# Substitutions in an antibody Fv against UPF0102 protein GX721_06235

The target was UPF0102 protein GX721_06235, from the Terrabacteria group.

Target sequence: MCQSSRELGARGEDIAIEHLESLGFYVVSRNFRTRFGEIDLIARDGDTIVFVEVKARRSRQFGRAVEQITKGKQRKIVKTAGEYLRRSGSLESCVRFDVLAIDILPGGEVRIEHVKGAFNGWR

Starting Fv, numbered sequentially along each chain: VH: EVQLVESGGGLVRPGRSLRLSCTVSGFTFSNYDMSWVRQAPGKGLEWISFIAIKLLDGTKEYAASVKGRFTISRDDSKNIAYLQMNSLKTEDTAVYYCTREDAYLKGNTYRYVMAVWGQGTTVTVSS VL: DIQMTQSPSSLSASVGDRVTITCRTSQDIDDRLAWYQQKPGKAPKLLIFDATSLQTGVPSRFSGSGSGTVFTLTISSLQPEDFAAYYCQQYVTDSHTFGQGTRLEIK

Predicted structure:
Amino acid sequence: MCQSSRELGARGEDIAIEHLESLGFYVVSRNFRTRFGEIDLIARDGDTIVFVEVKARRSRQFGRAVEQITKGKQRKIVKTAGEYLRRSGSLESCVRFDVLAIDILPGGEVRIEHVKGAFNGWR
Amino acid sequence: EVQLVESGGGLVRPGRSLRLSCTVSGFTFSNYDMSWVRQAPGKGLEWISFIAIKLLDGTKEYAASVKGRFTISRDDSKNIAYLQMNSLKTEDTAVYYCTREDAYLKGNTYRYVMAVWGQGTTVTVSS
Amino acid sequence: DIQMTQSPSSLSASVGDRVTITCRTSQDIDDRLAWYQQKPGKAPKLLIFDATSLQTGVPSRFSGSGSGTVFTLTISSLQPEDFAAYYCQQYVTDSHTFGQGTRLEIK
Repeated sequence: MCQSSRELGARGEDIAIEHLESLGFYVVSRNFRTRFGEIDLIARDGDTIVFVEVKARRSRQFGRAVEQITKGKQRKIVKTAGEYLRRSGSLESCVRFDVLAIDILPGGEVRIEHVKGAFNGWR
Repeated sequence: EVQLVESGGGLVRPGRSLRLSCTVSGFTFSNYDMSWVRQAPGKGLEWISFIAIKLLDGTKEYAASVKGRFTISRDDSKNIAYLQMNSLKTEDTAVYYCTREDAYLKGNTYRYVMAVWGQGTTVTVSS
Repeated sequence: DIQMTQSPSSLSASVGDRVTITCRTSQDIDDRLAWYQQKPGKAPKLLIFDATSLQTGVPSRFSGSGSGTVFTLTISSLQPEDFAAYYCQQYVTDSHTFGQGTRLEIK
């Protein structure tokens, strides 16, 4: 059951997509990249465009998932999201930045912490 | 017709400053990232800086060789990109080109290429 | 930084010849490689992007190939206007590193 770090990350993203879809989100893109950085998942929650950072972990860490995203990383995600919105003609859309922490525990149990609006973008 | 026209080059002594201008026309300047590339006499091309569009916070990046001495900026209302060059050294002697970076999506990744170049302006730094 | 090494550094050829210029990179850049042509006293002109894609307006005698760490530019039948310098460039990182150039001269 336990897999390499690359396999852990890929499994985490698949679990994240399944979770989001179970909540009624529509996943639009994964691993979106620009010169400013990358976004793990882009999804819609109704009319809201949601930029999702996925954190896959083998054990629960101290603090909330959002505390593990540095201010520098947050700025890169926000800039990358802006590029997406401009290119897709969605600059006037409602947006949100979520974090999905996925803990894969001993024995293969999965726990999900979904922090909606984990950090602010431009507004 | 898409055009980039550099100006402001000249002969200066080491330690002095120059400001280069890149005047653009034929496209919506505020939608494009811009770069400066230089070429020393008889040498190859060296990228030195880019500036993103203002909508993306006008992010700026610099090559190590010029960081702290050169400042890139843009005035979208005038269709001009600038390169302020301070503390000039003899090794800054080059033809300076401005370029328009064209962005396109391939798969899930945006790529940026220097599709449009100006004619260049010559900067000579000597005693 | 990604190191870009072109070979040969210079090359002499005749009109009608087939020529090949190689670019080697210090790390895998997938297909994020461009080729430029520069004539004396002129700005560089984009020929090829994404390793193999021909820029609009570039003659079909130019072609690019390769991926990863080794790339080639081929001119299938050399014309008088093709005598110039040629540069490869990576755009994986913001630094946009260029090769040192290859001079193509008339024999």

All structures and binding outcomes here were predicted by computation, and none was measured.

## The CDR-H2 and CDR-H3 loops

Step 1 combined H:L56H and H:A103V (H: and L: mark the binder's heavy and light chains; target residues have no prefix). H:L56 in CDR-H2 lay against F36, G82 and E83, while H:A103 in CDR-H3 only grazed R87. Predicted binding was essentially unchanged, so the starting design remained the current lead. The valine rested on R87, but the histidine found no lasting partner, so a gain may have offset a loss.

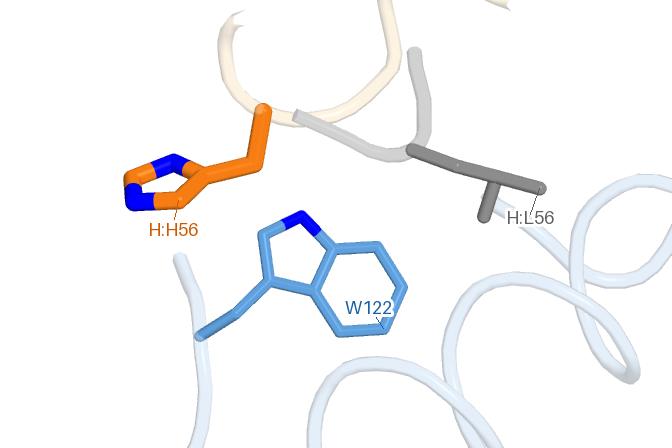
H:L56H near W122, with the old binder laid onto the new pose, the old side chain gray, the new one orange and the target blue. Only one of the repeated predictions is pictured each time, with dashes for its possible hydrogen bonds; the text goes by what most predictions agree on, which may be fewer bonds.

Step 2 made H:L56N alone, replacing the same leucine beside F36, G82 and E83. The substitution was predicted to be harmless but was not kept. Asparagine stayed against F36 and hydrogen-bonded to the E83 backbone, perhaps compensating for lost nonpolar contact.

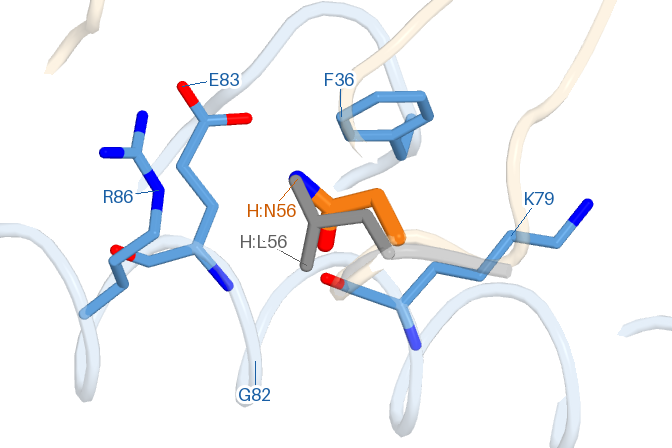
H:L56N among target residues F36, K79, G82, E83 and R86.

Step 3, H:Y112F, removed the hydroxyl from a CDR-H3 tyrosine that leaned on R35 and hydrogen-bonded to E83. The variant was predicted to bind far worse and was dropped. No reliable pose emerged, but because only the hydroxyl differed, its bond to the E83 carboxylate was probably an important anchor.

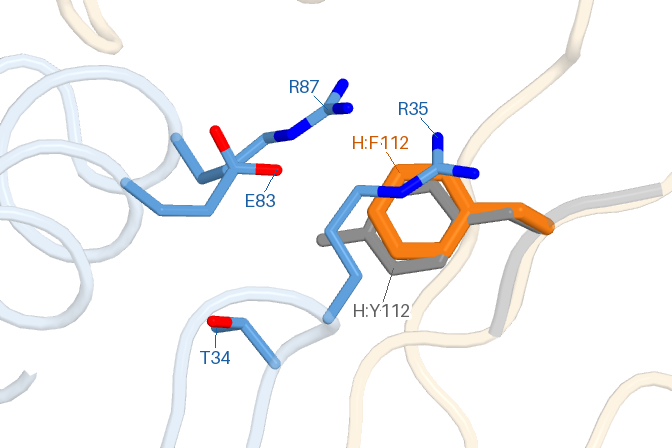
H:Y112F laid onto the earlier pose, with T34, R35, E83 and R87.

Step 4 paired H:N108Q with H:Y110R in CDR-H3. Both original residues made backbone-to-backbone hydrogen bonds with R33; H:N108 also bonded to the R30 and N31 backbone, and H:Y110 touched F32, T34 and R87. Predicted binding was greatly reduced, and the pair was discarded. The complex could not be modeled confidently. Glutamine may have been too long, or arginine repelled by R87, but neither was tested alone.

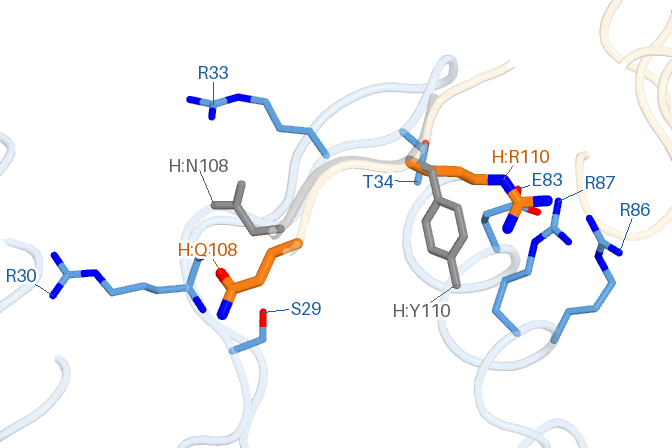
H:N108Q and H:Y110R laid onto the earlier pose, near R30, R33, T34 and R87.

## Facing the target helix

Step 5 introduced H:A52T and H:L55F in CDR-H2, where the alanine touched F36 and the leucine met R86 on the helix and L91 beyond it. Together they were predicted to stabilize the complex, and this variant became the current lead. Threonine retained F36, while phenylalanine reached G82 as well as R86 and L91. H:L56 traded G82 and E83 for W122, and L:D94 lost its salt bridge to R35. The larger ring plausibly covered the helix more fully, although either substitution could have been responsible.

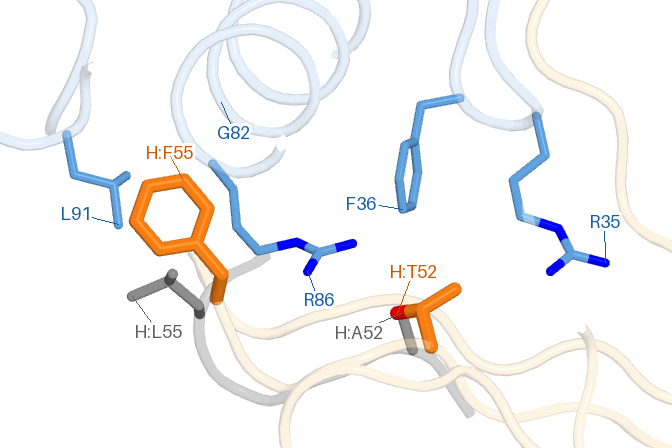
H:A52T and H:L55F with R35, F36, G82, R86 and L91.

Step 6 made H:A103V by itself, at the alanine that scarcely reached R87. Predicted binding was improved, and the valine joined the current lead. It settled against R87, while H:L56 gained L85 and H:T52 left F36. The branched side chain probably filled space along the arginine's nonpolar stem. In step 1, the accompanying histidine or the different CDR-H2 background may have masked this benefit.

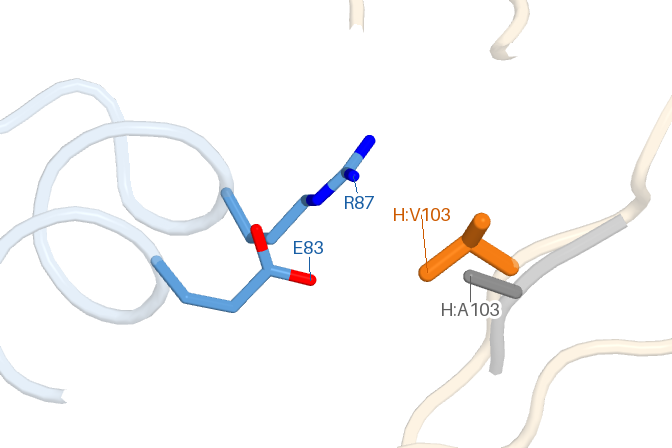
H:A103V with target residues E83 and R87.

Step 7 repeated H:L56N, now at a leucine resting on L85. It was computed to be unfavorable, so leucine stayed. The asparagine touched F36 and hydrogen-bonded to E83 and, through its backbone, K79. Nearby contacts rearranged: H:D57 gained a salt bridge to K79, but H:D33 lost one to R87, H:F50 left F36 and H:T52 left R86. Unlike in step 2, the loop's arrangement apparently depended on a nonpolar residue here.

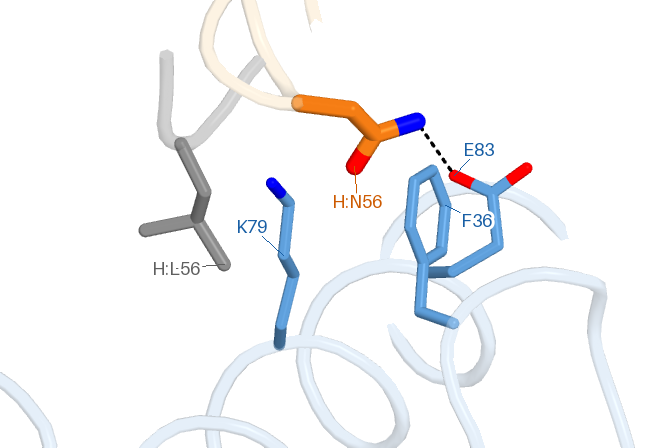
H:L56N with F36, K79 and E83, the old binder laid onto the new pose.

## CDR-L3 and the neighboring heavy-chain loops

Step 8, L:S95L, changed a CDR-L3 serine with no persistent target contact. The variant was predicted to bind about as well and was not adopted. Leucine likewise found no partner, suggesting that its extra nonpolar surface had nothing to cover. Elsewhere, H:D33 came close to the like-charged E83.

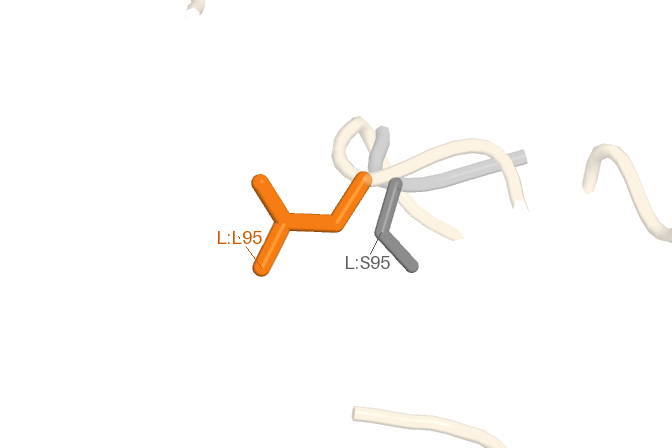
L:S95L, with no target residue near enough to be drawn.

Step 9 combined H:Y112W and L:D94A. The tyrosine now fitted against T34, R35 and E83, hydrogen-bonding to E83 and the R35 backbone, while L:D94 shared a backbone hydrogen bond with R35. The pair was predicted to be very harmful and was rejected. No dependable pose was obtained. Tryptophan is bulkier and lacks the hydroxyl, which could suffice given step 3, though the alanine may have contributed.

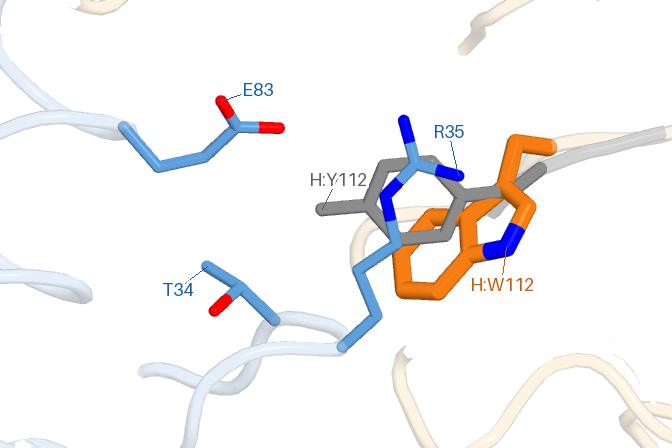
H:Y112W laid onto the earlier pose, with T34, R35 and E83.

Step 10 joined H:L56N to L:D94N, altering the leucine on L85 and the aspartate bonded to the R35 backbone. Predicted binding was reduced, and the current lead stood. L:N94 lay against R35 and bonded to its backbone, while the heavy chain rearranged just as in step 7. That repetition pointed to H:L56N as the likely cause.

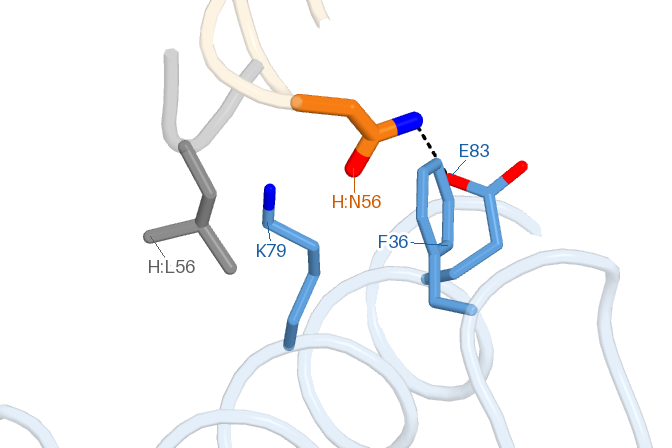
H:L56N beside F36, K79 and E83, with the old binder superimposed on the new pose.

Step 11 made H:Y110R and H:Y112S, replacing one ring against F32 and R87 and another against T34, R35 and E83. These were predicted to destabilize the complex severely, and neither was retained. The binder could not be placed with confidence. Serine was probably too short to reach E83, and arginine brought positive charge to an already basic surface.

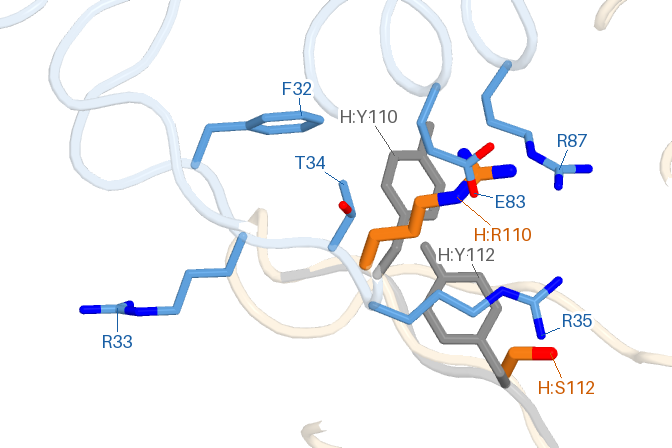
H:Y110R and H:Y112S laid onto the earlier pose, with F32, R33, T34, R35, E83 and R87.

Step 12 coupled H:F55W with H:Y112F. H:F55 covered L85, R86 and L91, and H:Y112 held its bonds to R35 and E83. The combination was computed to be strongly unfavorable and was set aside. It gave no trustworthy pose. Since H:Y112F alone had behaved similarly, little could be learned about tryptophan at H:55.

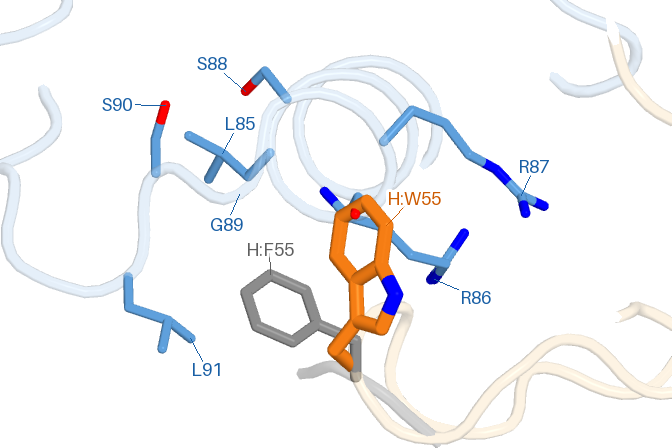
H:F55W laid onto the earlier pose, beside target residues L85 through L91.

## Along the target strand and R35

Step 13, L:R32E, reversed the charge of a CDR-L1 arginine that only brushed R33. Predicted binding stayed about the same, leaving the current lead in place. The glutamate formed a salt bridge with R33, but H:Y112 lost its bond to the R35 backbone and H:D33 approached E83. Those shifts, or the cost of stripping water from the charges, may have canceled the gain.

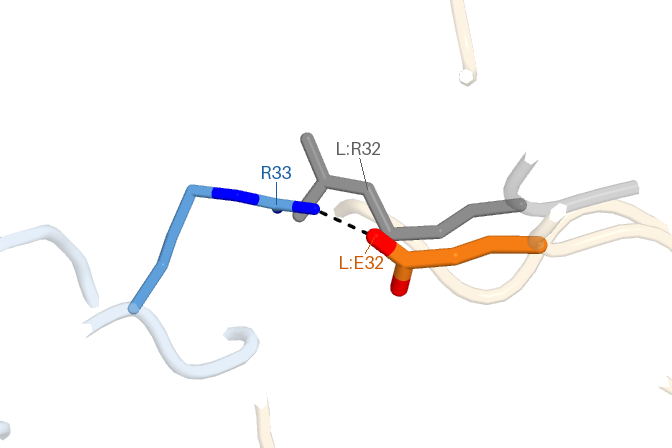
L:R32E with target residue R33.

Step 14 brought together H:E101W and H:Y112Q in CDR-H3. The glutamate formed a salt bridge with R35, which the tyrosine contacted along with T34 and E83. This variant was predicted to bind much worse and was not carried forward. Its pose remained uncertain. Losing both a countercharge and a ring probably left R35 poorly accommodated, but the glutamate's share could not be separated.

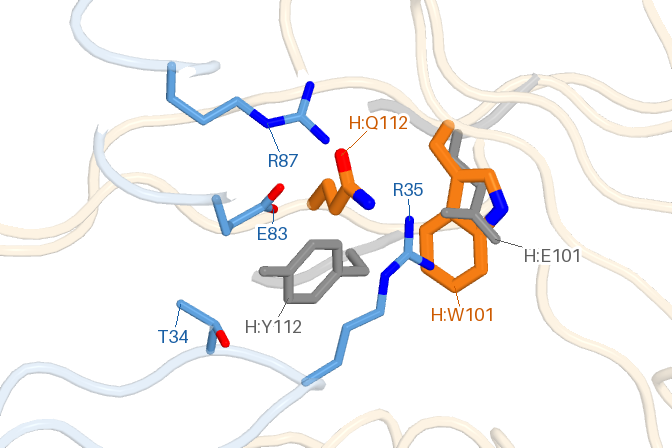
H:E101W and H:Y112Q laid onto the earlier pose, with T34, R35, E83 and R87.

Step 15 made H:N108W and H:Y110D, where the asparagine bonded to the backbone of R30, N31 and R33 and the tyrosine ring met F32 and R87. Predicted binding was sharply reduced, so both original residues stayed. No convincing complex emerged. Tryptophan may have crowded the strand, and aspartate, despite a charge suited to R87, could hardly replace an aromatic surface.

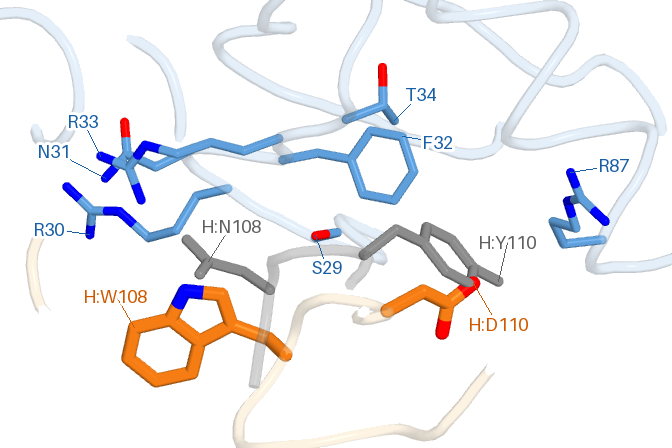
H:N108W and H:Y110D laid onto the earlier pose, with S29 through T34 and R87.

Step 16 tested L:D94N alone, at the aspartate whose backbone bonded to that of R35. The substitution was computed to be roughly neutral and was not kept. Asparagine only skimmed R35 and F36, suggesting that this position's charge mattered little in the current lead and supporting the reading of step 10.

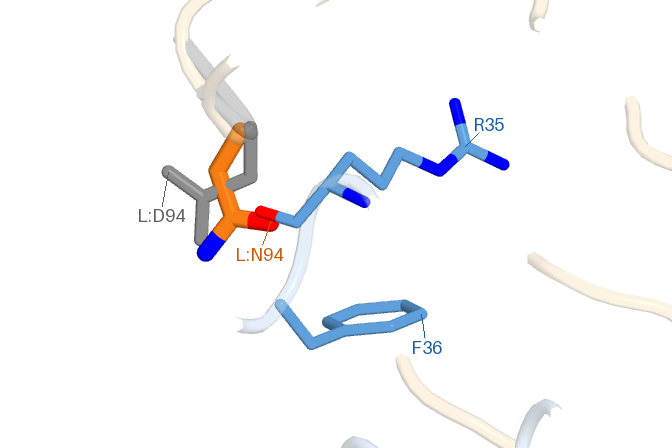
L:D94N with target residues R35 and F36.

## The interface as a whole

The best design came from step 6 and carried H:A52T, H:L55F and H:A103V. It was predicted to bind far better than the starting Fv, with a confidently modeled interface.

Final sequence: VH: EVQLVESGGGLVRPGRSLRLSCTVSGFTFSNYDMSWVRQAPGKGLEWISFITIKFLDGTKEYAASVKGRFTISRDDSKNIAYLQMNSLKTEDTAVYYCTREDVYLKGNTYRYVMAVWGQGTTVTVSS VL: DIQMTQSPSSLSASVGDRVTITCRTSQDIDDRLAWYQQKPGKAPKLLIFDATSLQTGVPSRFSGSGSGTVFTLTISSLQPEDFAAYYCQQYVTDSHTFGQGTRLEIK

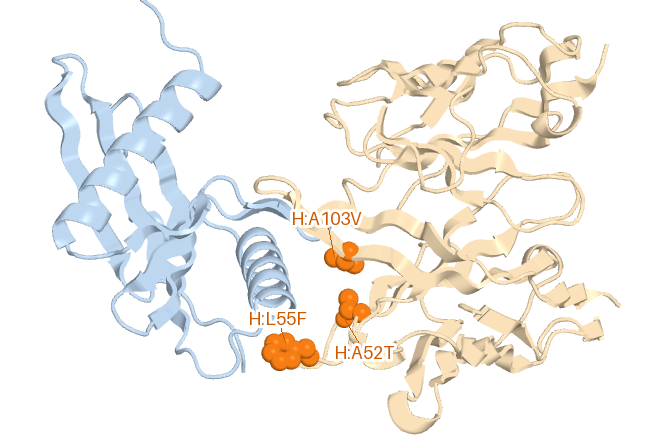
The whole final complex, with the target pale blue, the binder pale orange and the side chains of H:A52T, H:L55F and H:A103V as orange spheres.

The predictions favored a binder that held both the target's strand and its helix. Tyrosine at H:112 linked the two through T34, R35 and E83, and even phenylalanine could not replace it. A small polar residue at H:108 and an aromatic one at H:110 suited the strand, though the evidence came only from paired substitutions. In the model, R35 was met by acidic H:D33 and H:E101 and a hydrogen bond from L:H96.

Along the helix, the predictions favored mostly nonpolar contact, even against arginines: valine at H:103 on R87, phenylalanine at H:55 together with threonine at H:52 around R86, and leucine at H:56 on L85. Substitutions at L:32, L:94 and L:95 offered no predicted gain. The changes to avoid were replacing H:Y112, altering H:N108 and H:Y110 together, and putting asparagine at H:56 once the leucine lay against L85.